# Tuning a minibinder against an AraC-family regulator

A glutamate stood out as the lone acidic residue in a largely hydrophobic, mostly helical site on this target, an AraC-family transcriptional regulator from Gammaproteobacteria.

Target sequence: MVGEHYLPQPLSQVATKVGASAKTVTRIFTKETGMPYQSWRQQWRLLMAVQHLSEGKSVADTASELDFSSDSAFVSFFRQQTGETPGKYAGEGQ

Starting minibinder, 83 residues: PRLYLVVVGTLSLELHERYVREIKRILKRYRGAEILVILHVPIGLYYMAMITFRARERDIERIKREFKRIVKPYDKLRVYNLS

Predicted starting complex, target first:
Amino acid sequence: MVGEHYLPQPLSQVATKVGASAKTVTRIFTKETGMPYQSWRQQWRLLMAVQHLSEGKSVADTASELDFSSDSAFVSFFRQQTGETPGKYAGEGQ
Amino acid sequence: PRLYLVVVGTLSLELHERYVREIKRILKRYRGAEILVILHVPIGLYYMAMITFRARERDIERIKREFKRIVKPYDKLRVYNLS
């Protein structure tokens, strides 16, 4: 099963592991996929966030599982992408 | 050893998982070969895998032939030399 525990690595980590610059990694990724690596990774994280919250996971657990540096960082990201806070979206009364 | 990227793509989740598994199995048979990063890239209806690996230059043409044998002819297979 692809993706149940899958989280794409940050661009800097991918670049380091392959021994290439972040710019080179995103250039090849864009050539093969049609979008920059960071944009694709953020879309993935948003989709997984929505899925986690709909399954009843807390904001804190969701932020941690999706590699956000803090709950605040996740809340800001989620609001920027959807127009709503994760708590309101999840119905937690947060 | 040199640095390579294999890209495989398919509409089938089952084949996607099989291709990743078989690429890992193929590379384990080669001395000096090492997988560095595996990216699973679902995009639209398509399942793409992008796998960077090290392998000896003298082995790469044989490795490519083995990849071609396991990937269905209608699915995407591309190998880049990143060195």

All structures and outcomes here were computed, with no assay behind them. Each design modified the best one so far, called the working design. Residues belong to the binder unless marked as the target's.

## Design 1: K76R, R78L

On strand 4, K76 formed a salt bridge with target E32, which R78 only grazed. The predicted effect was a probable impairment. The variant could not be placed reliably on the target, so contacts offered no explanation.

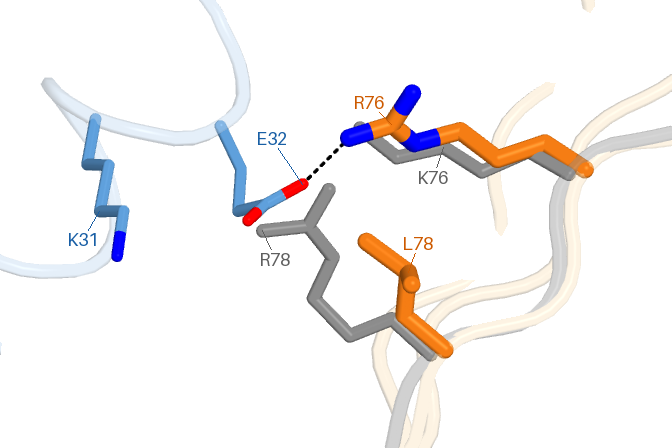
K76R and R78L near target K31 and E32, with old side chains gray, new ones orange and target residues blue. Here and below, any dashes link polar atoms that lie close in one sampled model; the text goes by what most predictions agree on, which may be fewer bonds.

## Design 2: L3K, V37L

L3 on strand 1 rested against target V18, and V37 on strand 2 against target K17 and V18. The modelled interaction gained considerable strength, making this the working design.

K3 hydrogen-bonded to the backbone of target V18 and G19, L37 packed against target V14 and V18, and P42 gained a backbone hydrogen bond to target W40. Lysine may have capped the helix end while leucine reached further across its hydrophobic face, but neither change was tested alone.

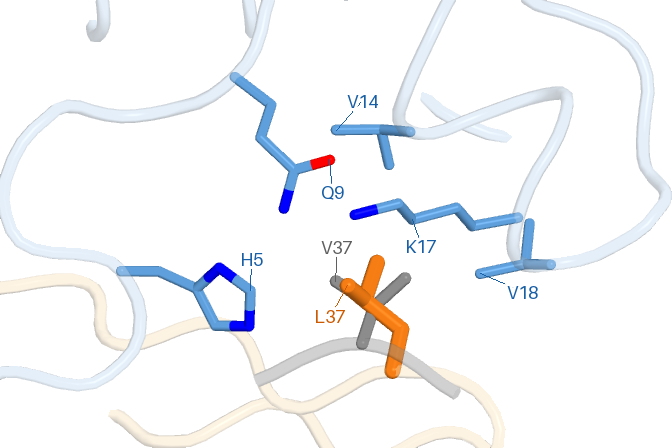
V37L among target Q9, V14, K17 and V18.

## Design 3: L5T, Y80Q

L5 on strand 1 brushed target I28, while Y80 on strand 4 lay against target I28 and E32, hydrogen-bonding to the latter. Predicted binding was about the same, and neither change was kept. T5 had no stable contact and Q80 hydrogen-bonded to target K31 and E32, perhaps trading packing for polar contact.

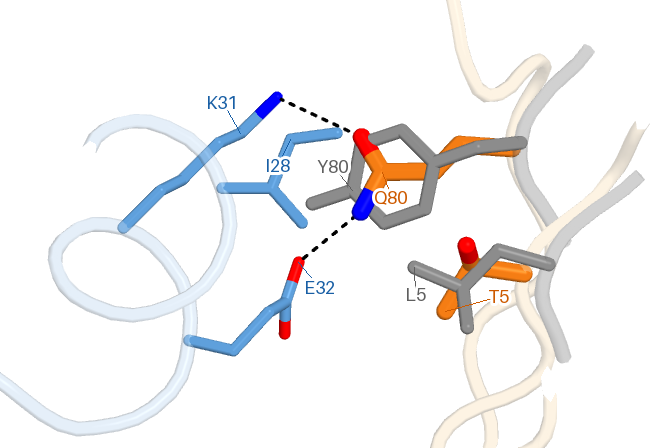
Y80Q and L5T with target I28, K31 and E32.

## Design 4: E17I, I38H, P42Y

E17 on helix 1 and I38 on strand 2 lacked lasting contacts, whereas P42 touched target W44 and bonded through its backbone to target W40. This one was dropped, predicted to bind worse. Y42 still met target W44 but lost the hydrogen bond, and I17 and H38 found no partners. Proline may have held the backbone in a useful shape.

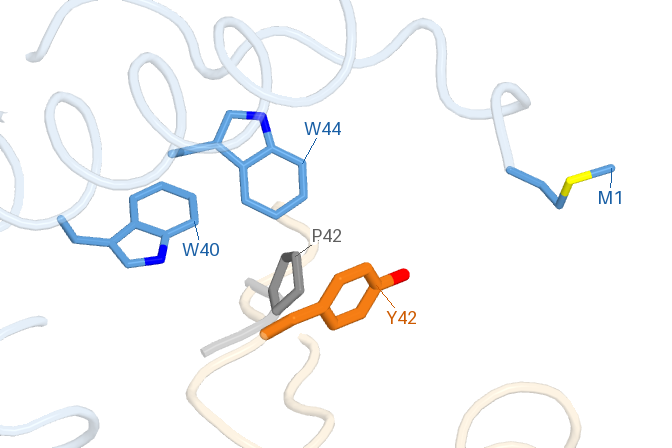
P42Y near target M1, W40 and W44.

## Design 5: H40N

H40 on strand 2 leaned on target V2. Judged against the working design, the variant's computed hold was looser. N40 only skimmed target M1 and W40, suggesting that a small amide could not replace the ring's packing surface.

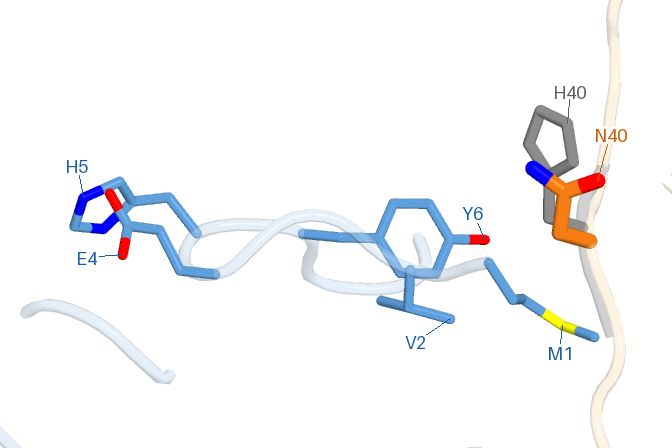
H40N beside target M1, V2 and Y6.

## Design 6: K3F

K3 donated hydrogen bonds to the backbone of target V18 and G19. The prediction was a probable impairment, and a large one. F3 packed against target V18, but its ring could not donate those bonds, which likely mattered more than added hydrophobic surface.

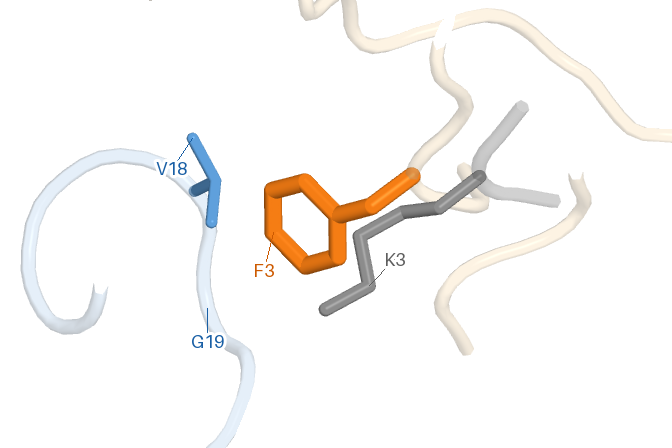
K3F beside target V18 and G19.

## Design 7: L37S

L37 covered target V14 and V18. The modelled interaction lost much of its strength. S37 touched target K17 instead, and K3 lost its bond to target V18. Serine was probably too small and polar for the two valines.

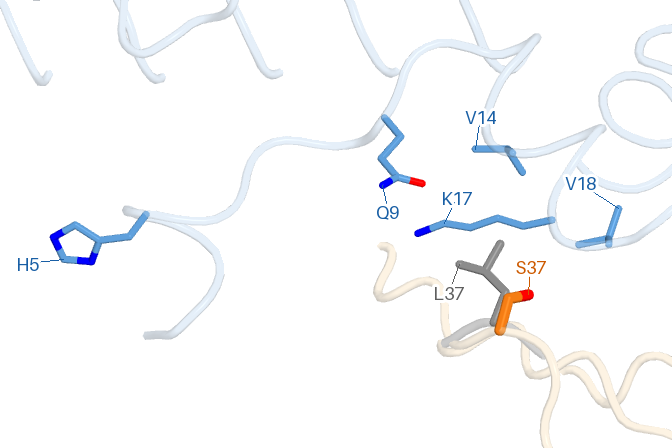
L37S with target V14, K17 and V18.

## Design 8: V7A, L39I, I43K

V7 on strand 1 touched target E32. On strand 2, L39 met target F29 and Y37, and I43 met target M35 and W40. The variant was predicted to be a far weaker binder, with no dependable binding geometry. Lost bulk, altered branching or charge near hydrophobic residues could each have contributed.

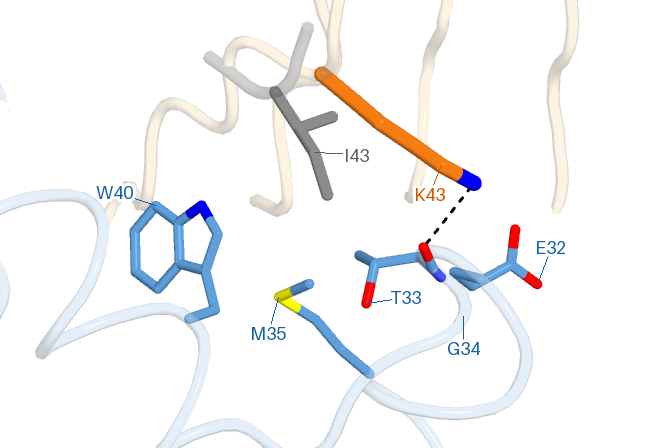
I43K near target T33, M35 and W40.

## Design 9: I43V

I43 sat against target M35 and W40. The variant was a drop, expected to bind worse. V43 contacted only target T33, so the shorter side chain apparently lacked the reach.

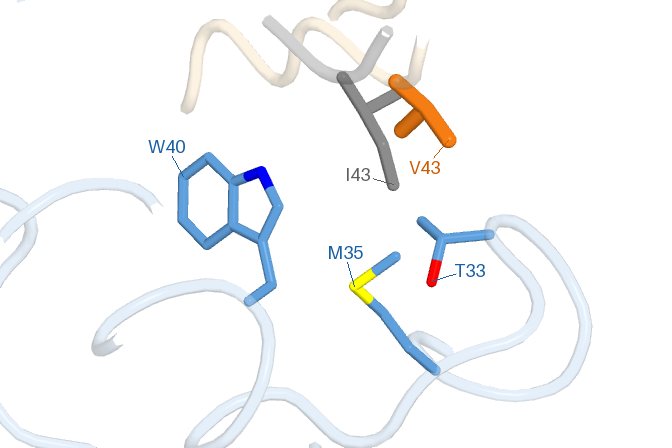
I43V with target T33, M35 and W40.

## Design 10: K3R, I43T

K3 bonded to the backbone of target V18 and G19, and I43 contacted target M35 and W40. The predicted hold was looser than the working design's. R3 kept those bonds, but T43 made no consistent contact and P42 lost its bond to target W40. That pointed toward threonine without clearing arginine.

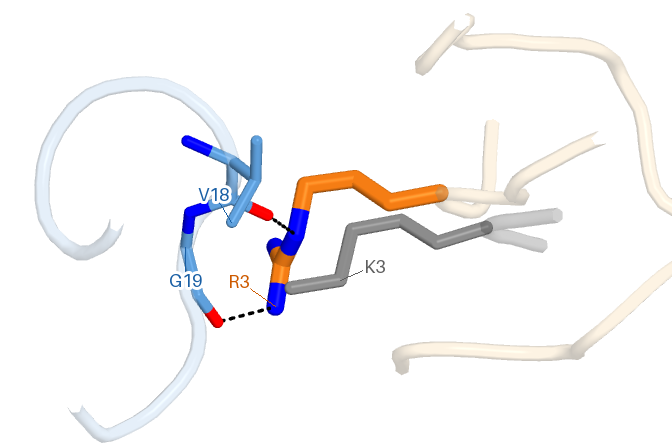
K3R near target V18 and G19.

## Design 11: Y80Q

Y80 packed against target I28 and E32 and hydrogen-bonded to that glutamate. The change was computed as a probable improvement and entered the working design.

Q80 kept the bond, while M50 gained packing against target E32 and L37 against target K17. A slimmer donor may have let the sheet settle better. The comparison with design 3 suggested that L5T had cancelled this benefit.

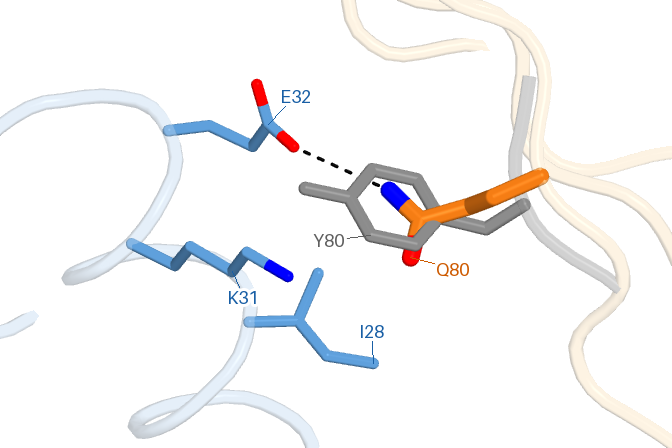
Y80Q beside target I28, K31 and E32.

## Design 12: Y46E

Y46 on strand 3 had no persistent target contact. The modelled interaction kept roughly its strength, and the change was not adopted. E46 also lacked a partner, which probably explained the indifference, although K76 lost its salt bridge to target E32.

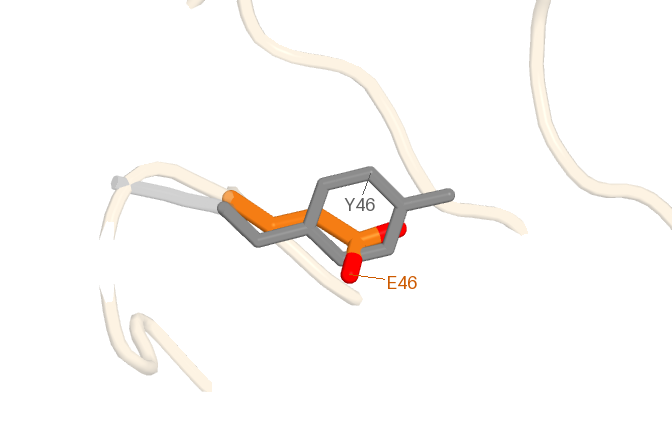
Y46E, with no target residue close enough to draw.

## Design 13: L37K, H40E, Q80Y

L37 contacted target V14, K17 and V18. H40 met target M1, V2 and Y6, with a backbone hydrogen bond to the last, and Q80 bonded to target E32. This was a much weaker binder in the prediction. No trustworthy pose emerged, plausibly because two packing positions became charged while a helpful change was reversed.

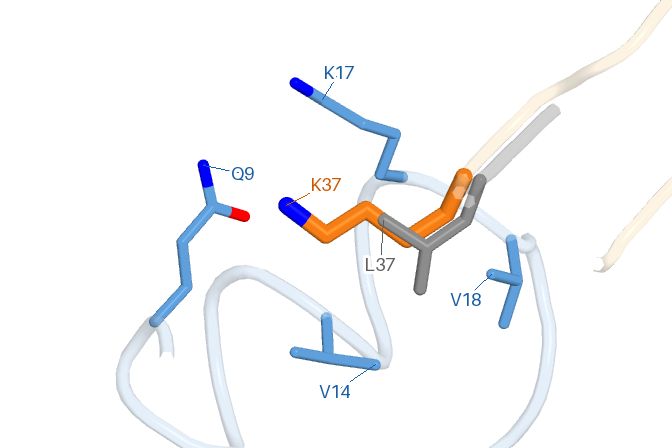
L37K among target Q9, V14, K17 and V18.

## Design 14: P42V

P42 nestled among target V2, Y6 and W44, its backbone bonded to target W40. The variant was dropped for worse predicted binding. V42 retained that bond and touched target W44, but lost target V2 and Y6. Proline's compact ring seemed the better fit.

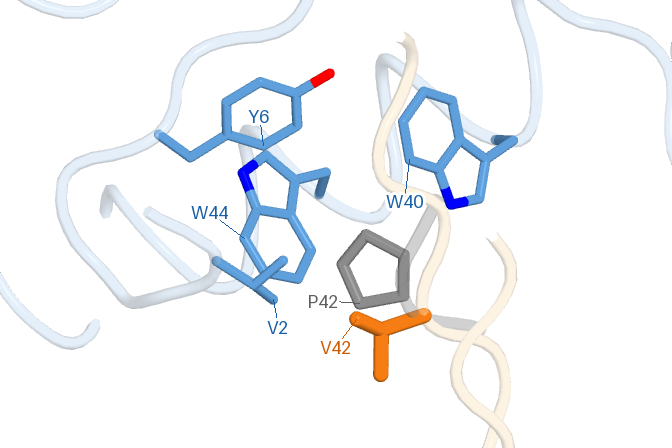
P42V with target V2, Y6, W40 and W44.

## Design 15: L39M, P42D, R78K

L39 touched target F29 and Y37, P42 engaged target V2, Y6, W40 and W44, and R78 paired with target E32. The computed hold was far looser. M39 lost target Y37, D42 merely grazed the target's tryptophans, and K78 kept the salt bridge. Aspartate among aromatics was a likely culprit, though it was not isolated.

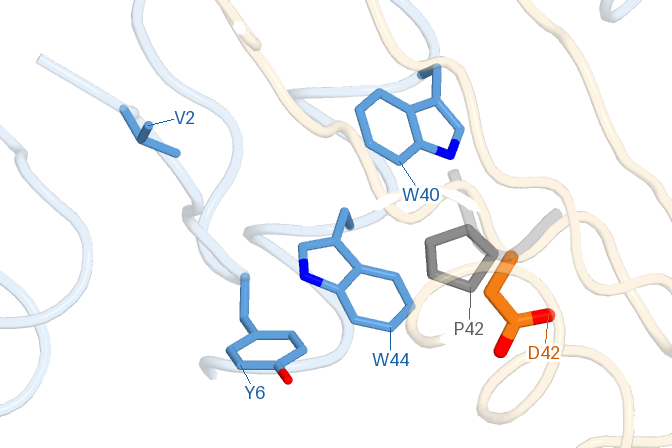
P42D with target V2, Y6, W40 and W44.

## Design 16: L5Q, L39Y, V41M

L5 lightly touched target I28, L39 met target F29 and Y37, and V41 on strand 2 met target F29 and W40. The prediction was a probable severe impairment. No reliable arrangement was found, so crowding by the larger side chains remained a guess.

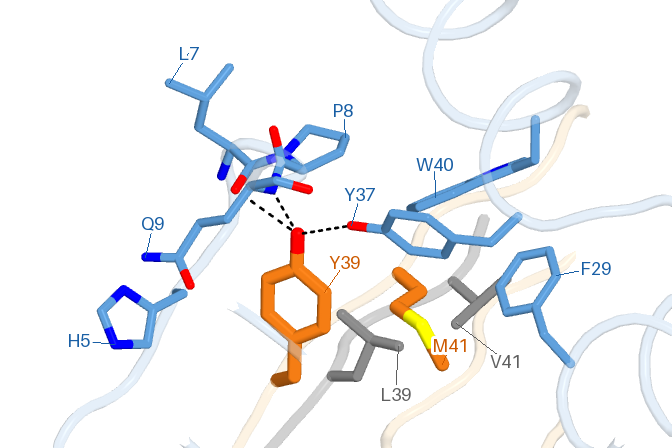
L39Y and V41M near target F29, Y37 and W40.

## Design 17: K3R, I43V, K76R

K3 bonded to the backbone of target V18 and G19, I43 touched target T33, M35 and W40, and K76 paired with target E32. The predicted interaction lost strength. R3 only rested on target G19, and V43 scarcely reached target T33. R76 kept the salt bridge and added a bond to the backbone of target E32, apparently too little compensation.

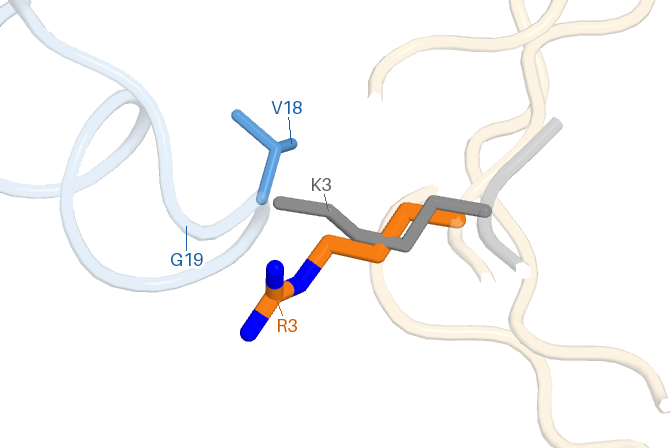
K3R with target V18 and G19.

## Design 18: H16Y, K24E, R78K

On helix 1, H16 brushed target V2 and K24 had no stable contact, while R78 on strand 4 formed a salt bridge with target E32. The variant was a stronger predicted binder, and all three changes were kept.

Y16 packed against target M1, and E24 had no steady partner. K78 retained the bridge and packed against target E32, despite the nearby positive charge of target K31. Either new packing contact could have helped.

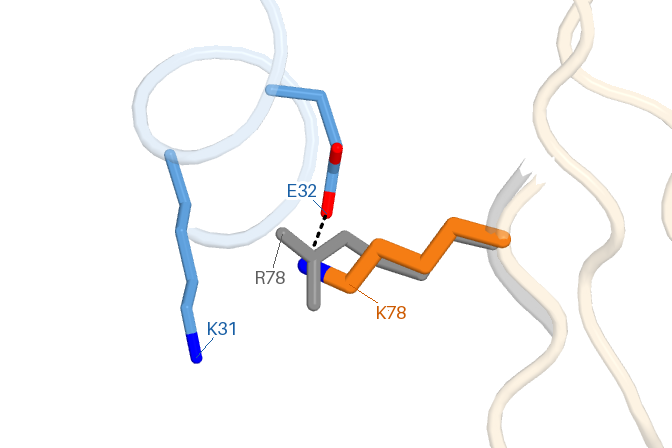
R78K beside target K31 and E32.

## What this target wants

Design 18 was the best overall, predicted to bind far better than the start. It carried L3K, H16Y, K24E, V37L, R78K and Y80Q.

Final sequence: PRKYLVVVGTLSLELYERYVREIERILKRYRGAEILLILHVPIGLYYMAMITFRARERDIERIKREFKRIVKPYDKLKVQNLS

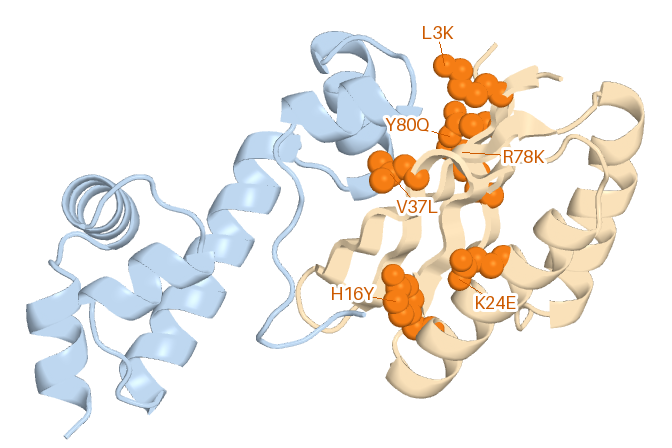
The final complex, with the target pale blue, the binder pale orange and changed side chains as orange spheres.

The predictions favored a closely fitted strand 2: leucine at 37 over target V14 and V18, histidine at 40 against the target's N-terminus, proline at 42 by its tryptophans, and isoleucine at 43 reaching target W40. Aliphatic L39 and V41 covered target F29, although their replacements were only tested alongside other changes.

Around that core, they favored lysine at 3 for the backbone of target V18 and G19, and glutamine at 80 for target E32. Tyrosine at 16 and lysine at 78 were supported only as a group with E24. They disfavored smaller side chains at 37, 40 and 43, phenylalanine at 3, every variant replacing P42, and combinations that put charge or extra bulk on strand 2's packing positions.